Mutating a minibinder against a Kangiella sulfur relay protein

The starting design is a 92-residue minibinder. Its third strand pairs with a strand of the target, a DsrH/TusB family sulfur relay protein from Kangiella, while a binder loop lies against a neighbouring target helix.

Target (possibly one domain of the protein): MKTLYILNNPQLFNQCSSAMNEEDALLLIENAVLLSDQLEPRPNYFVLEEDLIARGLNNNLEWQTKNYEGFVQLTLDCDKSVSWL

Starting design: MSELIASMEFGELTLKNGEKVPALEIRTKDGYVFLMVVENEEEAEFIAGLFSDPEVQEVLKEHIHLLAAMSPKHIVAYLEQNYGIKVSRRFQ

In silico complex, binder last:
């Protein structure tokens, strides 16, 4: 089973990461996109482009980006999602 | 309950270290599961109340993946701004 973990609140990253399995995906949204400057990229880590742009951040970071449509596709590729608000 | 949502239940998510965090589980009729980590049961009740509203349920038919990823304040703002749905602002 593959789970999409959606992190909204950056202060909850440690709890979120401790719940994840190796095959799970992580999407940073809202203020949590700031973590893309602080954390090492991984193949299963994604950041929402719209929220980077809203905060004036460059989308040429080493992190993989998704737009809104890609966010929908990530959700559909997983069996469930868990949102860390 | 709507044609989309089969159940909404307040419970706990258990982390690998045994720590438990409160969460609202939303299960759709087609079998998808959304877990929303919340601060407490009151927040879960507010979200469940929002998702039980008939006008909100029409929005959820297309946007549940997005709304289930938002905090209560963001959900309220999204509904008002994009659909004109006026919701209580007790979480402001």
């Amino acid at each position: 089973m593959k789970t999409l973990y959606i992190l909204n609140n950056p202060q909850l990253f440690n709890q979120c990461s401790s719940a994840m399995n190796e095959e799970d995906a992580l999407l940073l949204i809202e203020n949590a996109v700031l973590l893309s400057d602080q954390l090492e990229p991984r193949p299963n880590y994604f950041v929402l482009e719209e929220d980077l742009i809203a905060r004036g951040l460059n989308n040429n970071l080493e992190w993989q980006t998704k737009n809104y449509e890609g966010f929908v596709q990530l959700t559909l590729d997983c069996d469930k999602s868990v949102s860390w608000l | 309950m709507s044609e989309l949502i089969a159940s909404m239940e307040f419970g706990e998510l258990t982390l690998k270290n045994g720590e438990k965090v409160p969460a609202l589980e939303i299960r759709t009729k087609d079998g998808y599961v959304f877990l929303m980590v919340v601060e407490n049961e009151e927040e879960a009740e507010f979200i469940a109340g929002l998702f039980s509203d008939p006008e909100v349920q029409e929005v959820l038919k297309e946007h549940i993946h997005l709304l289930a990823a938002m905090s209560p304040k963001h959900i309220v703002a999204y509904l008002e701004q994009n659909y004109g749905i006026k919701v209580s602002r007790r979480f402001q």

The paired stretches are binder residues 32 to 37 and the target's Lys80 to Leu85. The binder's loop, around residues 65 to 69, meets the helix carrying the target's Tyr68 and Thr75. All structures and effects on binding here are a model's presumably reasonable guesses, not measurements.

Each candidate is made from and compared with the working design, the best so far, and replaces it only if predicted to bind better. Mutations are always in the binder.

1. Q: Would Met36→Gln with Val37→Ser likely compromise the binder's hold on the target? A: Yes, a weaker hold is predicted. In the third strand, Gln36 keeps methionine's contact with the target's Leu85 and also touches Ser83. Ser37 keeps the backbone pairing with the target's Ser83 and adds hydrogen bonds, but gives up valine's contact with Trp84. Trading nonpolar cover for polar bonds may be the cost, though contacts also shift elsewhere and neither mutation is isolated.

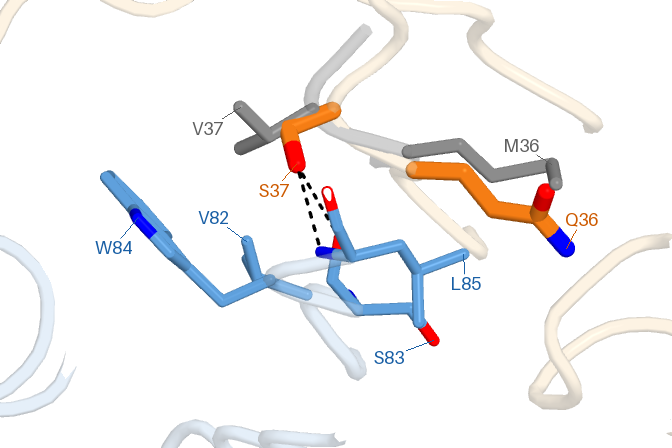
Val37→Ser and Met36→Gln beside target Val82, Ser83, Trp84 and Leu85, with old side chains gray, new ones orange and target residues blue. Only one of the repeated predictions is pictured each time, with dashes for its possible hydrogen bonds; only those that persist from model to model count as bonds in the text.

2. Q: Is the binder worse after Phe34→Ser than the working design is? A: Yes, it is predicted to bind far worse. Phe34, in the third strand, only grazes the target's Thr75 and Ser81, yet with serine the model finds no reliable placement. Such slight contacts do not explain the result; the ring may support the binder's own fold.

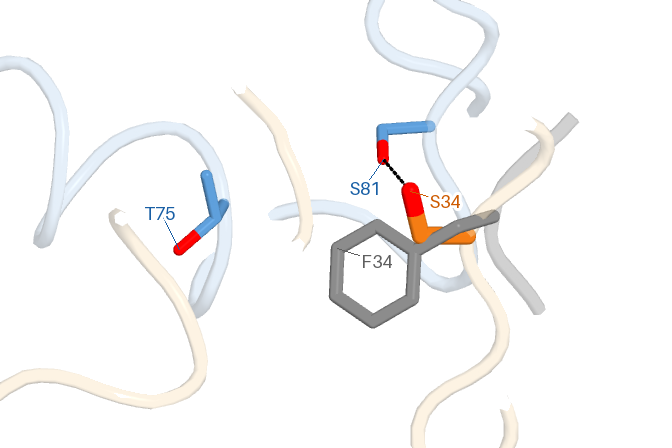
Phe34→Ser beside target Thr75 and Ser81.

3. Q: Is Leu35→Thr with His65→Asp a gain or a loss for binding? A: Seemingly a loss, by prediction. Leu35 pairs through its backbone with the target's Ser81 and Ser83 and leans on Val82, while His65, in the loop, rests on the target's Thr75. The candidate's position is uncertain. Smaller, more polar replacements could leave either spot poorly covered.

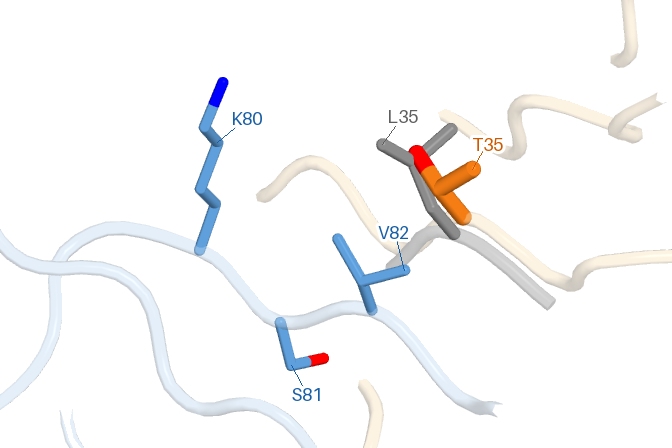
Leu35→Thr beside target Lys80, Ser81 and Val82.

4. Q: Would Ala69→Glu likely compromise the hold? A: Yes, the hold is expected to weaken. Ala69, in the loop, touches the target's Ile6 with its methyl group and bonds to Asn8 through its backbone. The candidate cannot be placed with confidence. A long, charged side chain is plausibly hard to accommodate so close to a nonpolar residue.

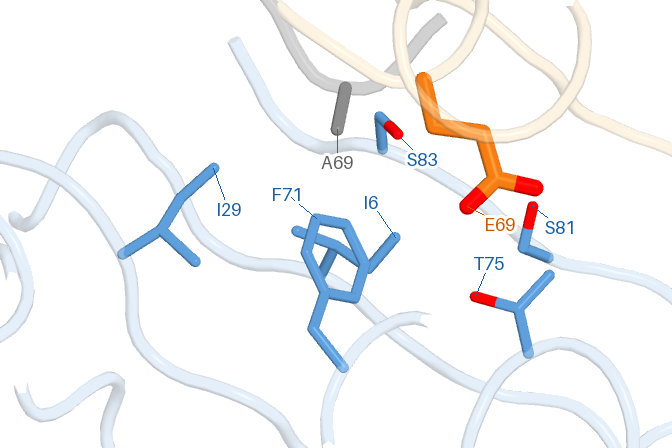
Ala69→Glu, laid onto the earlier design's pose, near target Ile6, Ile29, Phe71 and Ser83.

5. Q: Is the binder worse after Lys16→Glu and His74→Val? A: Yes, it is computed to bind worse. Lys16, in another loop, touches the target's Ser18 and bonds to the Met20 backbone; His74, in the third helix, lies against the target's Glu30. No dependable arrangement emerges. Glutamate cannot donate lysine's hydrogen bond, and valine offers an acid no polar partner, so either could contribute.

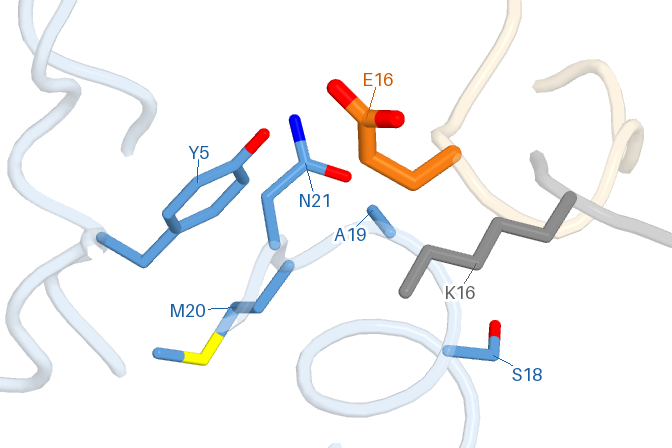
Lys16→Glu, laid onto the earlier design's pose, near target Ser18, Ala19, Met20 and Asn21.

6. Q: Does Val33→Tyr with Ala69→Leu come out as a gain or a loss? A: A large predicted loss. Val33 touches the target's Lys80 and pairs with Ser81, and Ala69 sits against the target's Ile6. Both replacements add bulk, and the docking becomes uncertain. Crowding at 69 would fit the glutamate result, but Tyr33 may be as much to blame.

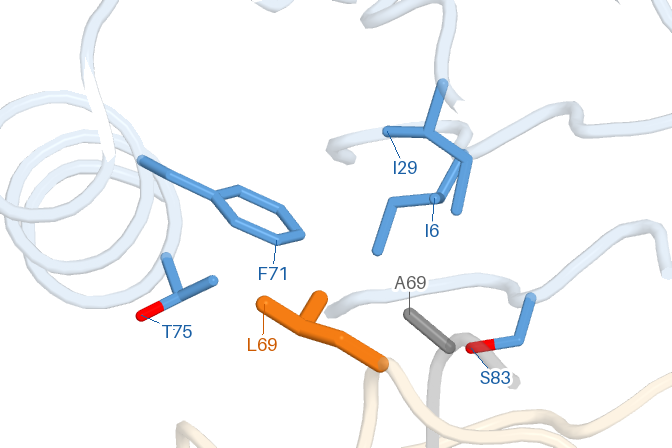
Ala69→Leu near target Ile6, Ile29, Phe71 and Ser83.

7. Q: Would Val37→Leu with His65→Leu likely loosen the hold? A: Yes, and greatly, the model predicts. Val37 pairs with the target's Ser83 and nestles against Trp84; His65 meets the target's Thr75. The new contacts cannot be read reliably. Leucine is nonpolar like valine, but longer and less suited to a strand, and at 65 it removes a polar ring. The two effects cannot be separated.

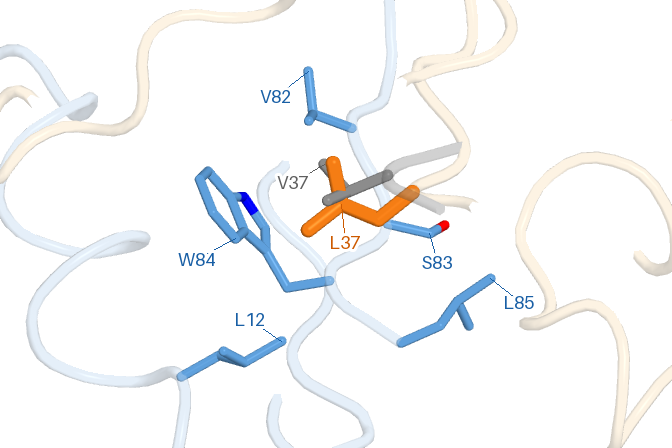
Val37→Leu, laid onto the earlier design's pose, near target Val82, Ser83, Trp84 and Leu85.

8. Q: Does the binder fare worse after Tyr32→Asp? A: Yes, poorer binding is predicted. At the start of the third strand, Tyr32 lies across the target's Thr75, Asp79 and Lys80 and hydrogen-bonds to the Thr75 backbone. With aspartate, the binder's placement is doubtful. The short side chain probably cannot cover that surface, and its charge may sit badly near the target's Asp79.

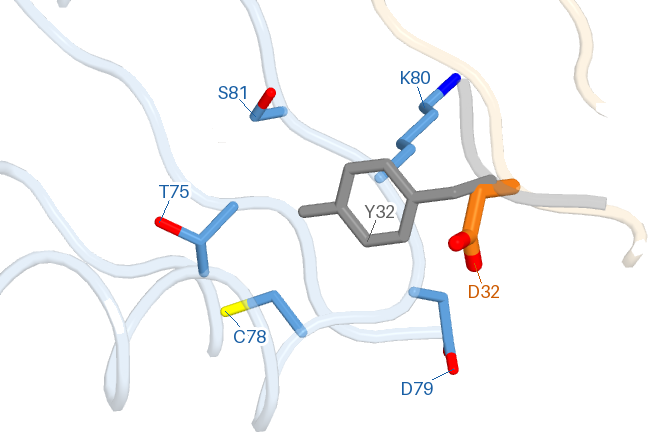
Tyr32→Asp near target Thr75, Cys78, Asp79 and Lys80.

9. Q: Is Tyr32→Phe with Leu35→Phe a gain or a loss? A: Seemingly a loss in the model, with no settled binding position. Phe32 retains a ring but lacks the hydroxyl that bonds to the target's Thr75. Phe35 puts a bulkier group where leucine meets the target's Val82. The missing bond, the added bulk or both could be responsible.

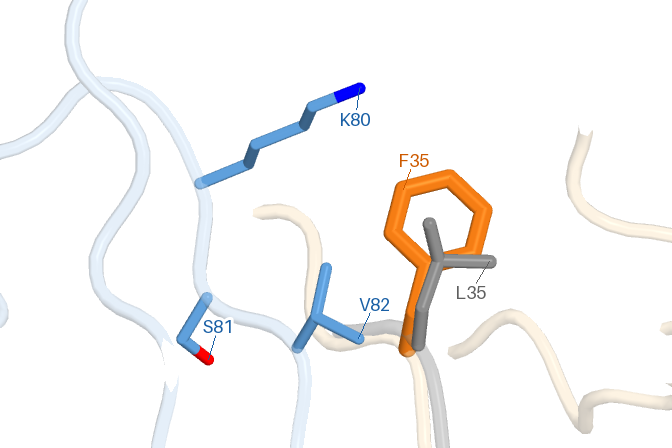
Leu35→Phe beside target Lys80, Ser81 and Val82.

10. Q: Would Leu15→Asn with Val37→Leu likely compromise the hold? A: Yes, a much weaker hold is predicted. Leu15, in the first strand, touches the target's Gln15 and shares Trp84 with the binder's Val37. Both mutations thus alter the nonpolar surroundings of that tryptophan, and the model no longer docks the binder convincingly. Leu37 has now appeared in two poor candidates, though never alone.

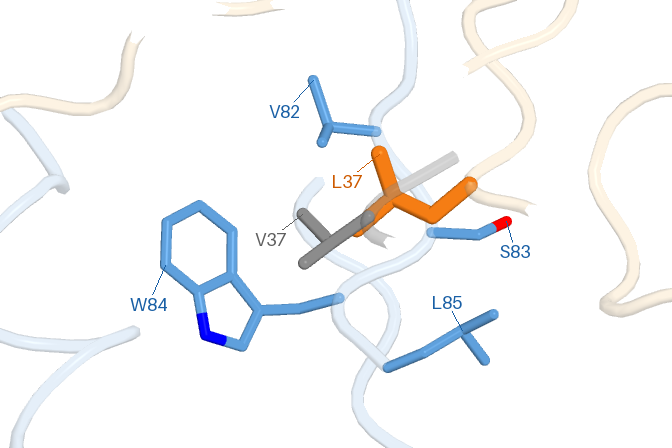
Val37→Leu beside target Val82, Ser83, Trp84 and Leu85.

11. Q: Is the binder worse after Leu15→Asn and His63→Phe? A: Yes, far worse by prediction, and its placement is unreliable. Asparagine again replaces a nonpolar neighbour of the target's Trp84. His63, in the second helix, hydrogen-bonds to the target's Tyr68, which a phenylalanine side chain cannot do. Asn15 is a repeated suspect, but it too has always had company.

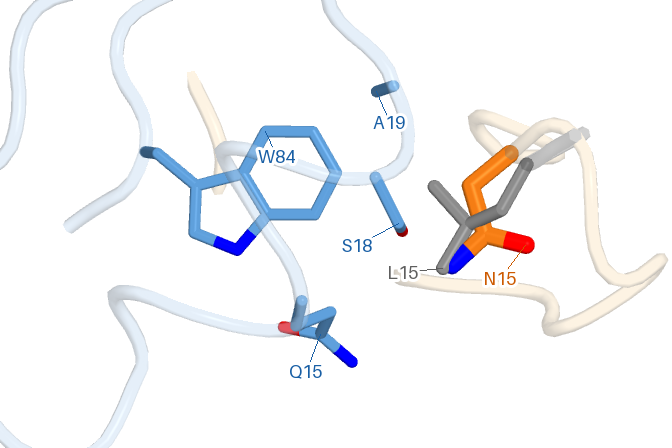
Leu15→Asn near target Gln15, Ser18, Ala19 and Trp84.

12. Q: Is Ala69→Gly a gain or a loss for binding? A: Seemingly a gain, as computed. Alanine's contact with the target's Ile6 goes, and the Gly69 backbone bonds to the target's Ser83. The binder's Val37 extends the strand pairing to the target's Leu85, and His65 reaches the target's Leu76, although a few side-chain contacts lapse. Glycine's small size and flexibility may let the loop settle closer, consistent with the poor showing of larger residues here. This becomes the working design.

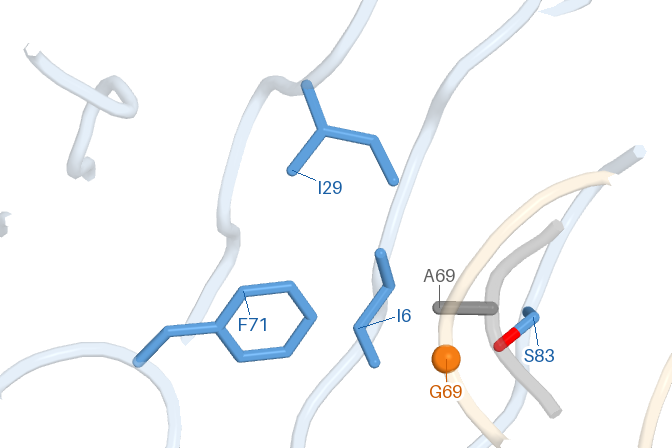
Ala69→Gly near target Ile6, Ile29, Phe71 and Ser83.

13. Q: Would Tyr32→Trp likely compromise the hold? A: Yes, the modelled hold weakens. Tyr32 now spans the target's Thr75, Cys78, Asp79 and Lys80, with its bond to the Thr75 backbone. Trp32 exchanges all this for contact with the target's Leu76, and the binder's bonds to Met20 and Leu85 disappear. With the aspartate and phenylalanine candidates, this suggests the site suits tyrosine's particular combination of ring and hydroxyl.

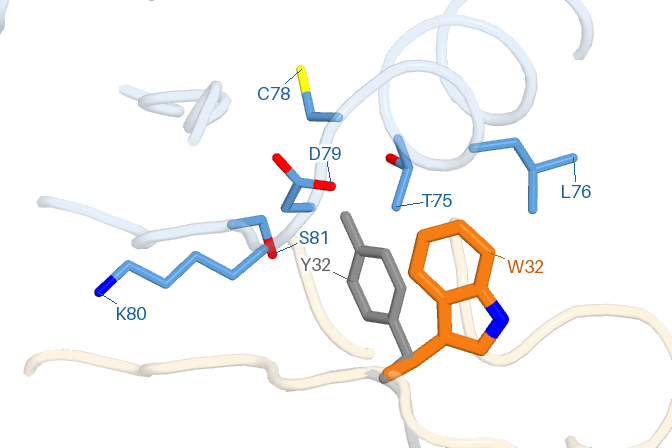
Tyr32→Trp near target Thr75, Leu76, Cys78, Asp79 and Lys80.

14. Q: Is the binder worse after His74→Ser and Ser88→Pro? A: No, it is predicted to bind better. In the working design His74 rests on the target's Glu30 and hydrogen-bonds to both Glu30 and Tyr68; Ser74 keeps only the Glu30 bond. Loop position 88 has no lasting target contact before or after. The contacts do not explain the gain. Proline might stiffen the binder, but neither mutation can be credited alone. Both enter the working design.

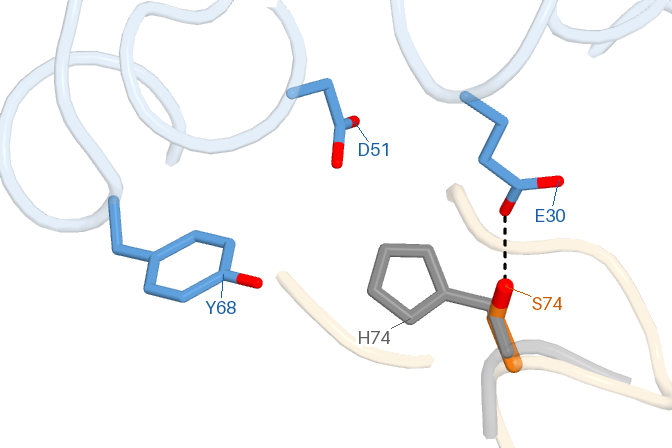
His74→Ser near target Glu30, Asp51 and Tyr68.

15. Q: Does Val37→Ala amount to a gain or a loss? A: A predicted loss. Ala37 preserves the backbone pairing with the target's Ser83 and Leu85 and still touches Trp84, but the binder's Met36 loses contact with Leu85. Valine probably fills the space and supports the strand better. Since candidates with serine or leucine also fall short, both shape and nonpolar character may matter.

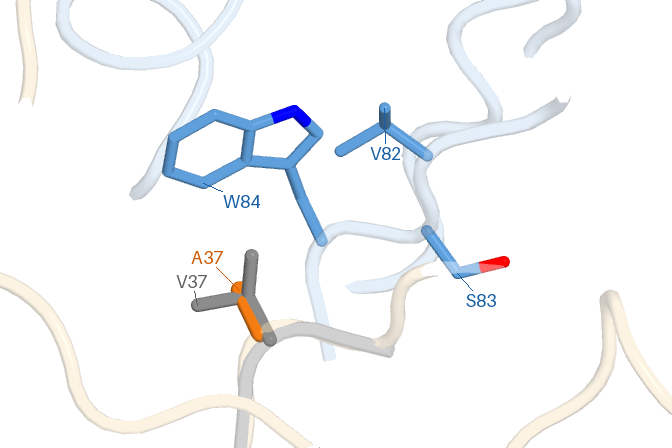
Val37→Ala beside target Val82, Ser83 and Trp84.

16. Q: Would Leu35→Val with Gly69→Arg likely weaken the hold? A: Yes, severely, according to the prediction. Val35 retains leucine's strand pairing and its contact with the target's Val82. Arg69 loses glycine's backbone bonds to the target's Asn8 and Ser83 and merely brushes Phe71, Val72 and Thr75, while contacts rearrange elsewhere. A large side chain displacing the loop is the likelier cause, though Val35 is not cleared.

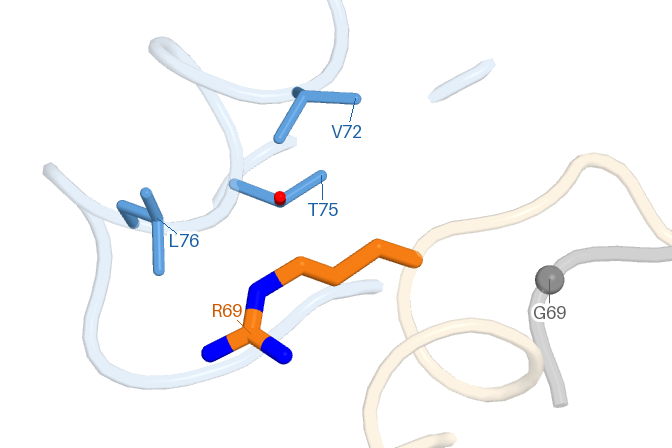
Gly69→Arg, with the old binder laid onto the new pose, near target Val72, Thr75 and Leu76.

17. Q: Is the binder worse after Ser71→Glu and Ser74→Tyr? A: Yes, it is expected to bind far worse. The binder's loop residue Ser71 bonds to the target's Glu30 through both backbone and side chain; Glu71 instead brings a negative charge close to that acid. Tyr74 lies against Glu30 without serine's hydrogen bond, and binder bonds to the target's Thr75 and Leu85 also go. Charge repulsion is a plausible cause, but this pair cannot establish it.

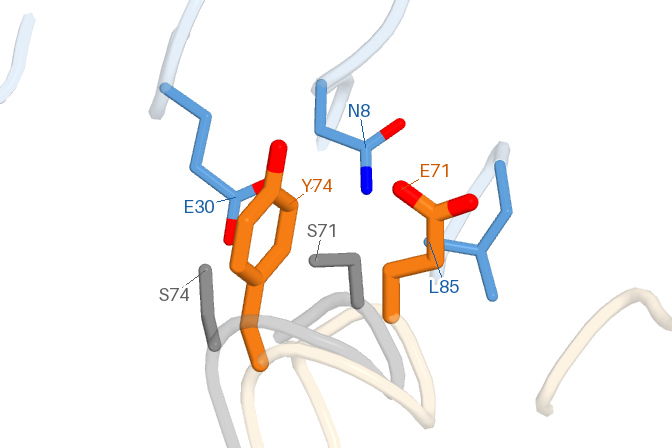
Ser71→Glu and Ser74→Tyr near target Asn8, Glu30 and Leu85.

18. Q: Is Met70→Gly with Ser74→Pro a gain or a loss? A: Seemingly a large loss, as modelled. Met70, in the loop, lightly skirts the target's Asn8, Ile29, Glu30, Tyr68 and Leu85; Gly70 instead makes a backbone bond to the target's Ser83. Pro74 loses the Glu30 bond and has no stable target contact. Removing methionine may leave a gap, and proline may distort the third helix.

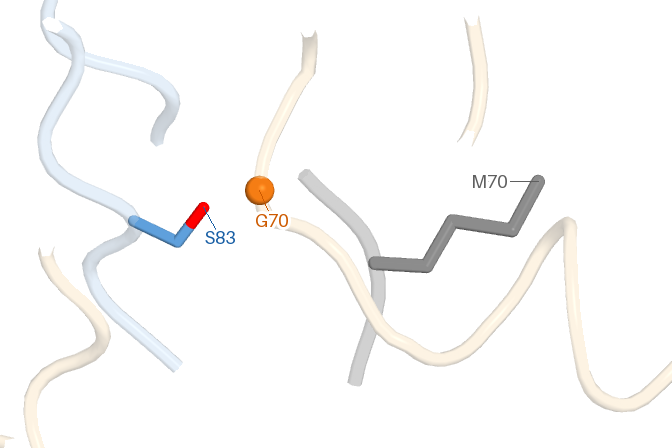
Met70→Gly, with the old binder laid onto the new pose, near target Ser83.

19. Q: Would Leu66→Phe with Ser74→Tyr likely compromise the hold? A: Unlikely; the hold is predicted to tighten. In the loop, Phe66 keeps leucine's contacts with the target's Tyr68 and Phe71 and adds Val72, a patch well suited to an aromatic ring. Tyr74 trades serine's Glu30 bond for contact with Glu30 and a hydrogen bond to the target's Arg55. The binder's Phe34 and His65 also gain contacts with the target's Thr75 and Val72, respectively. The credit cannot be divided, but Tyr74's presence here points toward Glu71 as the trouble in candidate 17. Both mutations are kept.

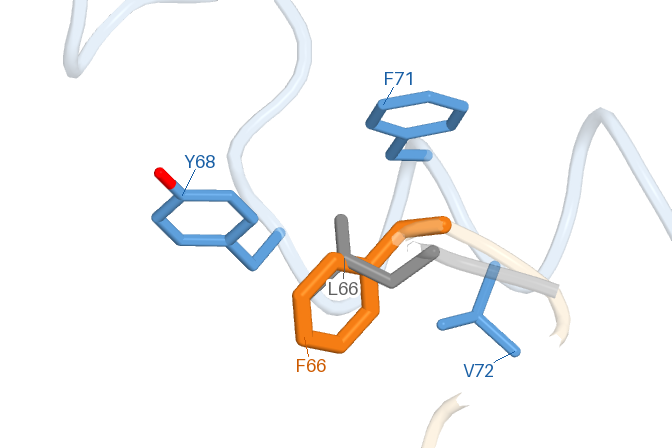
Leu66→Phe beside target Tyr68, Phe71 and Val72.

The best design overall is candidate 19, which differs from the start by Leu66→Phe, Ala69→Gly, His74→Tyr and Ser88→Pro. It is predicted to bind far better than the starting design, with a confidently modelled interface.

Final design: MSELIASMEFGELTLKNGEKVPALEIRTKDGYVFLMVVENEEEAEFIAGLFSDPEVQEVLKEHIHFLAGMSPKYIVAYLEQNYGIKVPRRFQ

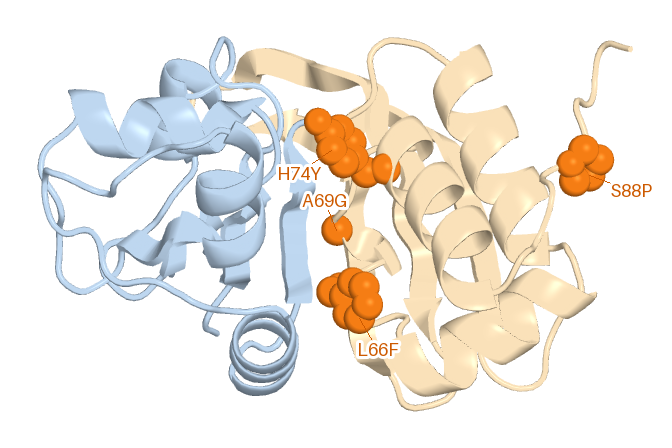
The whole final complex, with the target pale blue, the binder pale orange and side chains that differ from the start as orange spheres.

What does this target want from a binder? The predictions favor a strand whose backbone, at binder positions 33, 35 and 37, pairs with the target's Ser81, Ser83 and Leu85. Around it they favor well-fitted nonpolar side chains: Leu35 against the target's Val82, and Val37 and Leu15 against its Trp84. Tyrosine at 32 supplies both a ring and a hydrogen bond to the target's Thr75, and Phe34 is worth keeping despite its modest contact.

In the binder's loop, they favor glycine at 69, whose backbone bonds to the target's Asn8 and Ser83, with His65 and an aromatic residue at 66 covering the target's helix from Tyr68 to Leu76. The binder's Ser71 donates hydrogen bonds to the target's Glu30, Tyr74 reaches its Arg55, and Lys16 and Glu19 bond to its Met20 and Gln15.

The predictions argue against shrinking Phe34 or Val37, replacing Tyr32, or putting a large side chain at 69. Less certainly, because the evidence comes from paired mutations, they also discourage polar replacements beside the target's Trp84, an acid facing its Glu30, and glycine at binder position 70 together with proline at 74.